Interviewer: The target is an HTH hxlR-type domain-containing protein: MEECDIQTKQYNVPVEATLEVIGGKWKVVILCLLKEGTKRFGELHRYMPSASKKMLTQQLRELEEDGLVNRSVYHQVPLKVEYSLTEQGESLRTILNLMCEWGEARIHK

The starting antibody Fv is: VH: EVQLVESGGGLVQPGGSLRLSCAASGFTFSKYIMNWVRQAPGKGLEWVSWIFPDSPEAYYADSVKGRFTISRDNAKNSLSLQMNSLRDEDTAVYYCARLIFDGLGNYMDVWGQGTTVTVSS VL: DIQMTQSPSSVSASVGDRVTITCRASQGIDDNVAWYQQKPGKAPKFLIYAASILQSGVPSRFSGSGSGTDFTLTISSLQPEDFATYYCLQAYTAPATFGGGTKVEIK

Folding the sequences together gives this model.
Amino acid sequence: MEECDIQTKQYNVPVEATLEVIGGKWKVVILCLLKEGTKRFGELHRYMPSASKKMLTQQLRELEEDGLVNRSVYHQVPLKVEYSLTEQGESLRTILNLMCEWGEARIHK
Amino acid sequence: EVQLVESGGGLVQPGGSLRLSCAASGFTFSKYIMNWVRQAPGKGLEWVSWIFPDSPEAYYADSVKGRFTISRDNAKNSLSLQMNSLRDEDTAVYYCARLIFDGLGNYMDVWGQGTTVTVSS
Amino acid sequence: DIQMTQSPSSVSASVGDRVTITCRASQGIDDNVAWYQQKPGKAPKFLIYAASILQSGVPSRFSGSGSGTDFTLTISSLQPEDFATYYCLQAYTAPATFGGGTKVEIK
């Protein structure tokens, strides 16, 4: 096990490390959608119509760079790309479910 | 910094062969479709070939099918173009280009500076 | 195969002019068009993707529009550095195809 993270960053509380990778308006939404299954870009965008295509694309790139989302390119024409959770992205499932449960309760008040 | 650097161009006689290389850096090479695009003197851009990220599967322009072979070495971040049975009309600057394929479509966002191939008797 | 028919092949214009370049795909490609600028002896420079989205660092005088089969690149007020050749590209399907190019020349 490597100890490098302690020496390179300092956090006030551990949740700050979580927010570095899933923080912001859209990343948790994307992760919640992908925990339900592999999706194409258009499918994600239809669930998130208030997010521009440029915004959604940038959020997906960041999630891929952070190791939470896979982008699969299929060898066909027209070209096809799909998004899914990585193993690390799947490890967030329980957290995402709890966030959704809390949000559902808030909506129905 | 994303960079693509082509090499291997030169003078060759009709019927000859030449192998071009493109060295990639600054990105995860194995995740992208890579392309060759050429431009004959005084002419427009012509797509030559692309190769998929994790497979030898590739597509070619009709003008080069059966004569050119695109390949990649993901461990070395290297793209190659083997050109056989060269003709005068293959004379061009050859560019290496990265294809972005995502929800915003398909486009070549990074280009090398090109390597010149001259086919002349 | 999808053909990209670009027009005009050349245009003579003065600094300050509005320049419009069109590209027509032989079949529908939604917004899958990119635009490139090329100066002599240089690699193409990426300008616009998804028909209308400017690449970072591209001046706002450049704009793109279109969907389906008809696409337009517009330079609202031509500057001296804009004299170049412009190309459209579809890479929606293989073979990828460029338009024939439009040379923008000083009048």

Where do they meet?

Designer: Numbering is sequential along each chain, and binder residues carry VH or VL. The target's loop from H75 to L79 lies against VH I33, CDR-H2 and VL Y92. CDR-H3 spans target strand residues R71 and V73 and helical residues K53, K54, T57 and R61. All structures and outcomes here come from computation, not from measurement.

Interviewer: What happens with VH F52E and VH Y59L together?

Designer: In CDR-H2, VH F52 rests on target H75 and L79, and VH Y59 on V77. The mutant underperforms the start in silico, so the start remains our template, the best design so far. No reliable pose emerges. Trading an aromatic ring for a charge may spoil the packing, but the mutations cannot be separated.

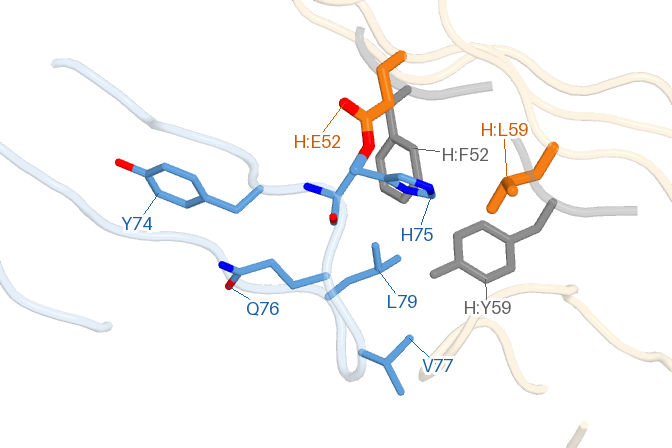
VH F52E and VH Y59L near target H75, V77 and L79, with old side chains gray, new ones orange and target residues blue. The close-ups each come from a single predicted structure, whose polar contacts are dashed; the text goes by what most predictions agree on, which may be fewer bonds.

Interviewer: And VH Y59F alone?

Designer: The tyrosine lies against target V77. Removing its hydroxyl leaves predicted binding about the same. Phenylalanine keeps that contact, suggesting the hydroxyl adds little.

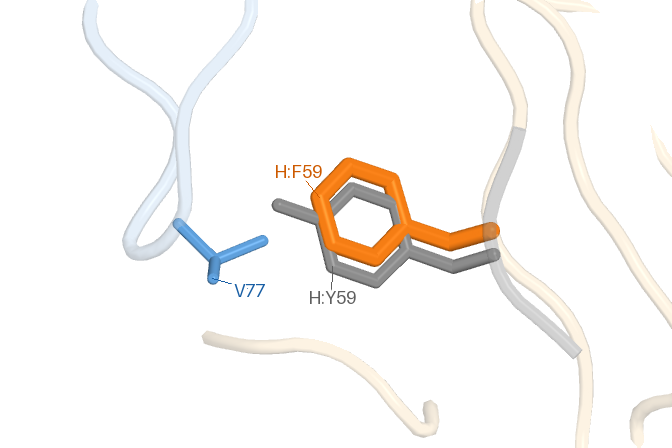
VH Y59F beside target V77.

Interviewer: How about VH D102E with VL I53T?

Designer: VH D102, in CDR-H3, touches target T57 and forms a salt bridge with R61, while VL I53, in CDR-L2, grazes K54. This mutant is roughly level with the template in silico. Glutamate keeps the bridge, which may matter more than the lost contacts with T57 and K54.

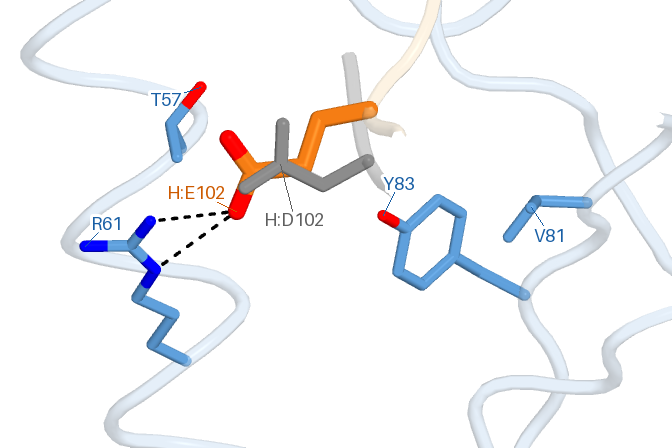
VH D102E with target T57, R61, V81 and Y83.

Interviewer: What does VH F101V do?

Designer: This CDR-H3 phenylalanine contacts target V73, L79, K80 and V81, and its backbone hydrogen-bonds to R71. The mutant is expected to be a far stronger binder and becomes the template. Valine keeps the bond and the contacts with V73 and L79, and VH I33 now reaches V73 too. A compact side chain probably lets the surfaces settle closer.

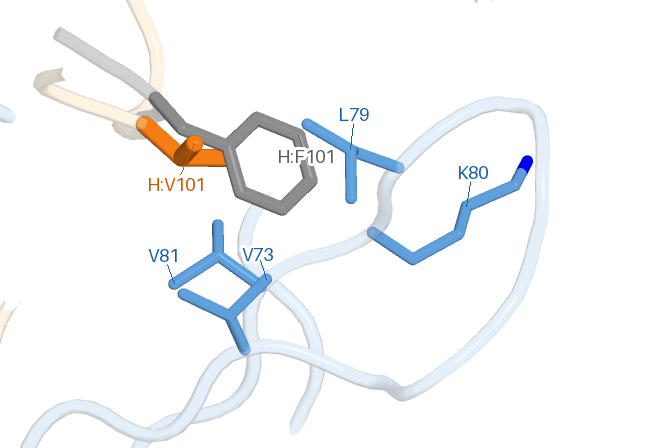
VH F101V among target V73, L79, K80 and V81.

Interviewer: What about VH K31S, in CDR-H1?

Designer: The lysine pairs with target E64 in the starting design, but in this template it has only a backbone hydrogen bond to R71. The prediction hardly moves. Serine makes the same bond, which needs no particular side chain.

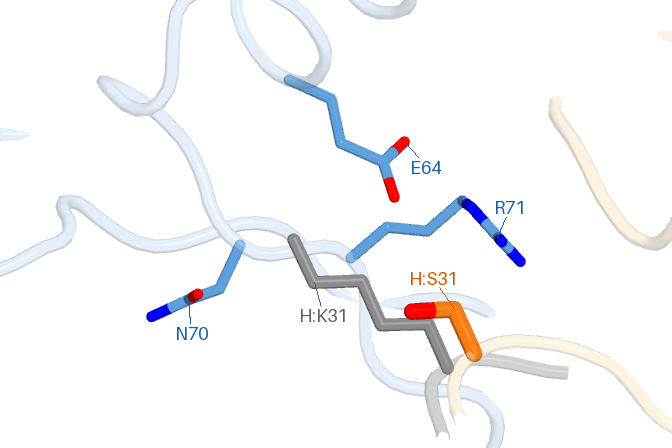
VH K31S near target E64, N70 and R71.

Interviewer: And VH E57N, in CDR-H2?

Designer: The glutamate leans on target H75 and hydrogen-bonds to it. Expected binding is much the same, so the template stays. Asparagine touches H75 without the bond, which therefore seems dispensable.

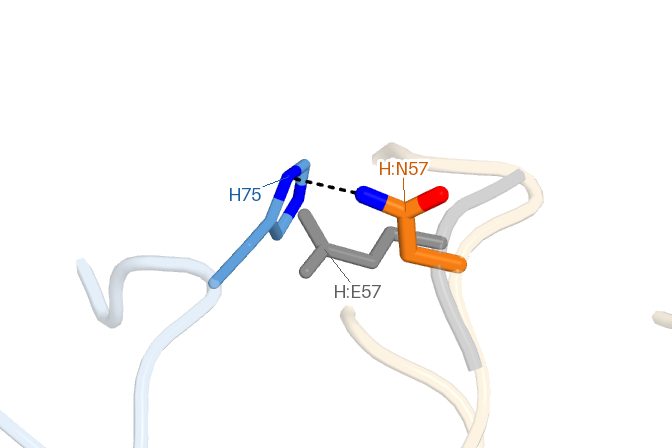
VH E57N beside target H75.

Interviewer: How does VH D54Q fare with VH N106L?

Designer: VH D54, in CDR-H2, hydrogen-bonds to target H75, and VH N106, in CDR-H3, skims L79. A weaker binder is expected. Glutamine makes no lasting contact. Leucine packs against L79, but VH I33 loses V73 and L79, and VH Y59 shifts from V77 to H75. Either mutation might be unsettling the grip on the target loop.

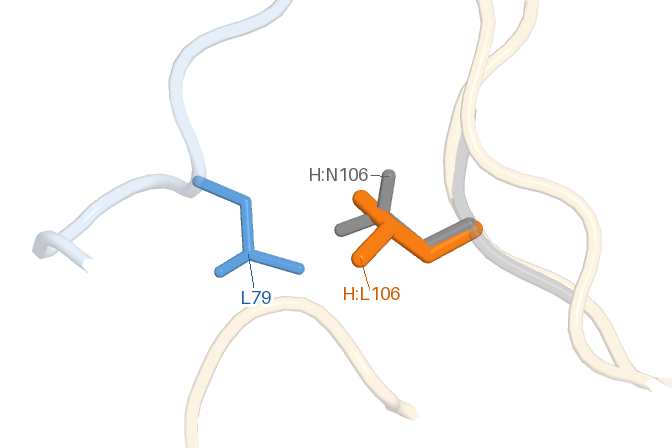
VH N106L beside target L79.

Interviewer: What if the mutation is VH Y59A?

Designer: That removes the ring lying on target V77. In silico, mutant and template are comparable. Alanine has no stable contact with the target, so this packing apparently contributes little.

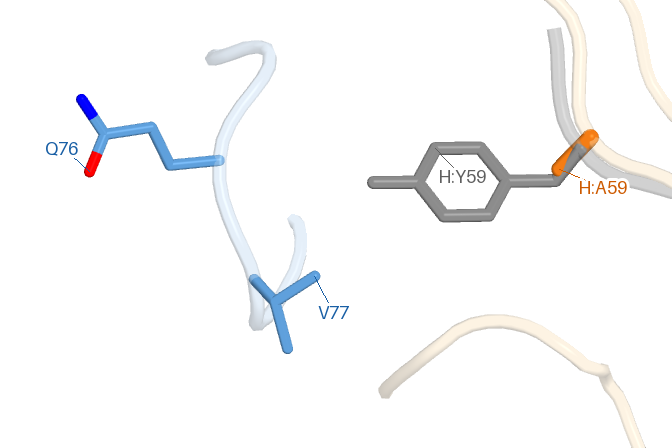
VH Y59A near target Q76 and V77.

Interviewer: And VH V101Y?

Designer: Valine sits against target V73 and L79, its backbone bonded to R71. Tyrosine underperforms it in silico. It keeps the packing and gains a hydrogen bond to H75, but both it and VH K31 lack the template's backbone bonds to R71. The ring may push the binder off that strand.

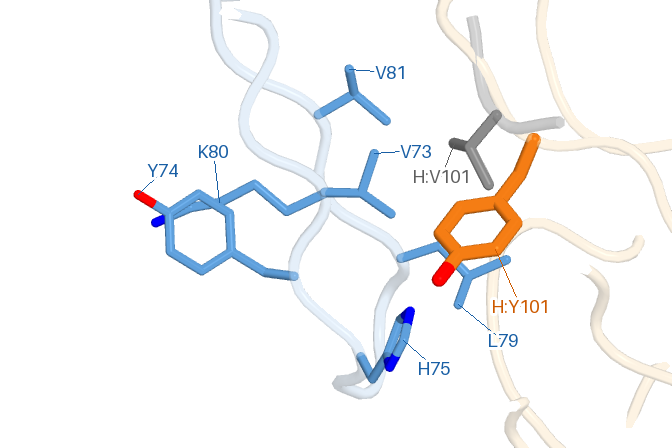
VH V101Y among target V73, H75, L79 and V81.

Interviewer: What about VH V101M?

Designer: It replaces the same valine on target V73 and L79, and is expected to give a far weaker binder. Methionine keeps those contacts and the R71 bond and adds V81, yet VH I33 loses V73 and L79, and VH Y59 loses V77. Phenylalanine, tyrosine and methionine all trail valine, suggesting that a short, branched side chain fits best.

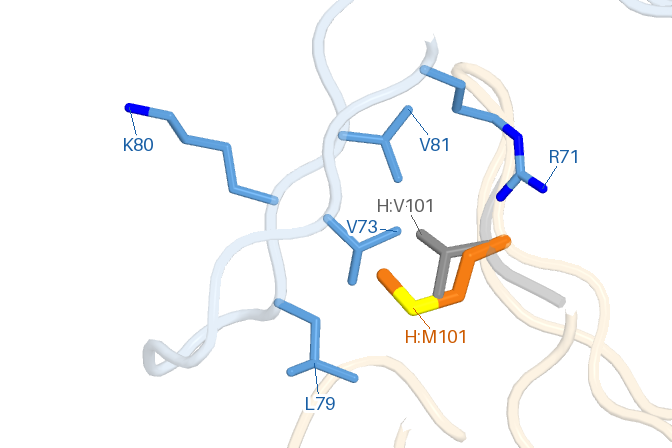
VH V101M with target R71, V73, L79 and V81.

Interviewer: What comes of VH Y107L with VL Y49F?

Designer: VH Y107, in CDR-H3, hydrogen-bonds to target R61, whereas framework residue VL Y49 has no consistent target contact. The pair underperforms in silico. Neither replacement engages the target, although VL Y92 gains a backbone bond with L79. Losing the R61 bond is a plausible cause, but the framework mutation could contribute.

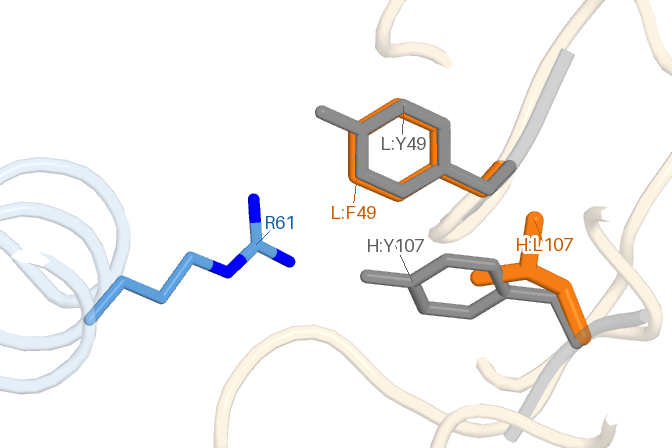
VH Y107L and VL Y49F with target R61.

Interviewer: And VH G103D?

Designer: This CDR-H3 glycine lightly brushes target F41, K53, T57 and Y83. With aspartate, the design is expected to be a weaker binder. The new side chain meets F41, hydrogen-bonds to Y83 and forms a salt bridge with R71, but VH K31 loses its R71 bond, VH E57 its H75 bond and VH I33 its V73 contact. Burying a charge may cost more than the new partners repay.

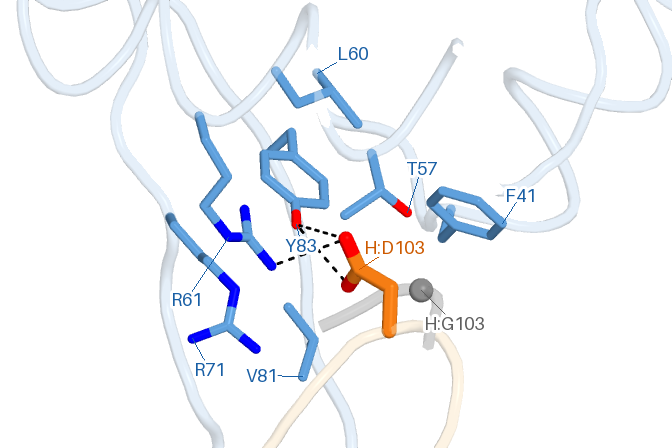
VH G103D among target F41, T57, R71 and Y83.

Interviewer: Next door, what does VH L104P do?

Designer: The leucine lies along target K53, K54 and T57. Proline outperforms it in silico, and this mutant becomes the template. Proline meets F41 instead, while VH I33 and VH P53 gain H75, and VH F52 gains Q76. Its ring may hold CDR-H3 in a favorable shape. The contacts lost with VH G103D disappear here too, so their loss alone cannot explain that earlier result.

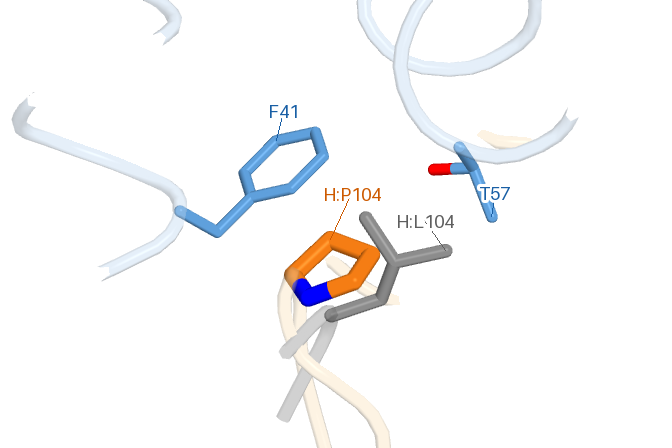
VH L104P near target F41 and T57, with the old binder laid onto the new pose.

Interviewer: How about VH D54H with VL S52D?

Designer: In this template VH D54 only grazes target H75, and VL S52, in CDR-L2, hydrogen-bonds to K53. The mutant is expected to be a stronger binder, and both mutations carry forward. Histidine makes no persistent contact, while aspartate forms a salt bridge with K53. That charge pairing is the likelier explanation, though neither mutation appears alone.

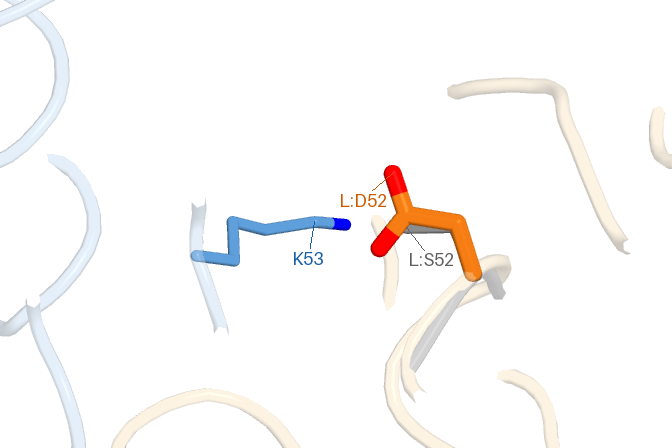
VL S52D beside target K53.

Interviewer: And VH P104V with VL A91L?

Designer: The proline rests on target F41, and VL A91, in CDR-L3, just reaches L79. In silico, this mutant underperforms the template. Valine touches F41 and K53, and leucine still only skims L79, but VL Y92 loses its P78 contact and its backbone bond with L79. Lost rigidity in CDR-H3 or crowding in CDR-L3 could be responsible.

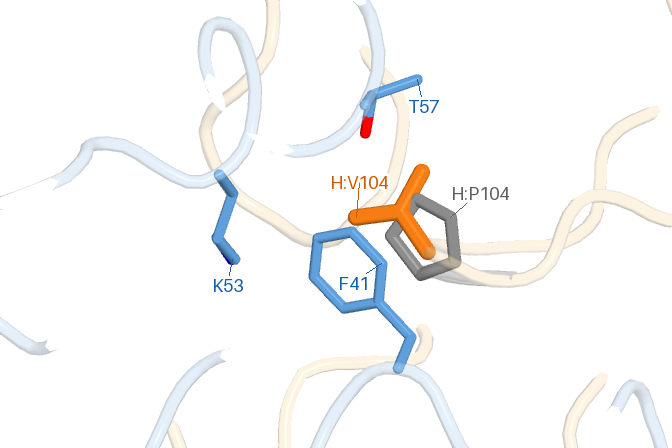
VH P104V with target F41, K53 and T57.

Interviewer: Which design is best overall?

Designer: The one carrying VH D54H, VH F101V, VH L104P and VL S52D. It has a confidently predicted interface and is expected to be a far stronger binder than the start. Its sequence is: VH: EVQLVESGGGLVQPGGSLRLSCAASGFTFSKYIMNWVRQAPGKGLEWVSWIFPHSPEAYYADSVKGRFTISRDNAKNSLSLQMNSLRDEDTAVYYCARLIVDGPGNYMDVWGQGTTVTVSS VL: DIQMTQSPSSVSASVGDRVTITCRASQGIDDNVAWYQQKPGKAPKFLIYAADILQSGVPSRFSGSGSGTDFTLTISSLQPEDFATYYCLQAYTAPATFGGGTKVEIK

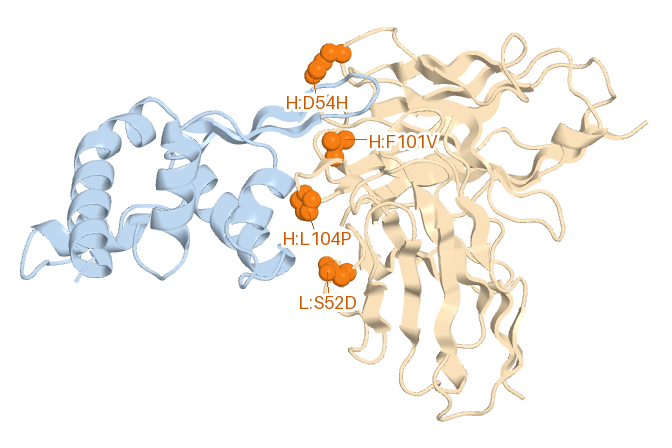
The whole final complex, with the target pale blue, the binder pale orange and side chains that differ from the start as orange spheres.

Interviewer: So what does this target want from a binder?

Designer: The predictions favor a compact, branched hydrophobic residue at VH 101, against target V73 and L79 with its backbone bonded to R71, and proline at VH 104 against F41. They favor a nonpolar cradle for the target loop, built from VH I33, VH W50, VH F52 and VL Y92. Acidic residues suit the basic helix, with aspartate or glutamate at VH 102 facing R61, and probably aspartate at VL 52 joining VL D31 at K53. VH 31, 57 and 59 tolerate the single substitutions tried.

They disfavor long or aromatic side chains at VH 101 and aspartate in place of VH G103. Paired mutations also suggest caution about putting a charge at VH 52, removing VH Y107, or placing leucine at VH 106 or VL 91. An added contact is no reason to keep a side chain that disturbs the fit around it.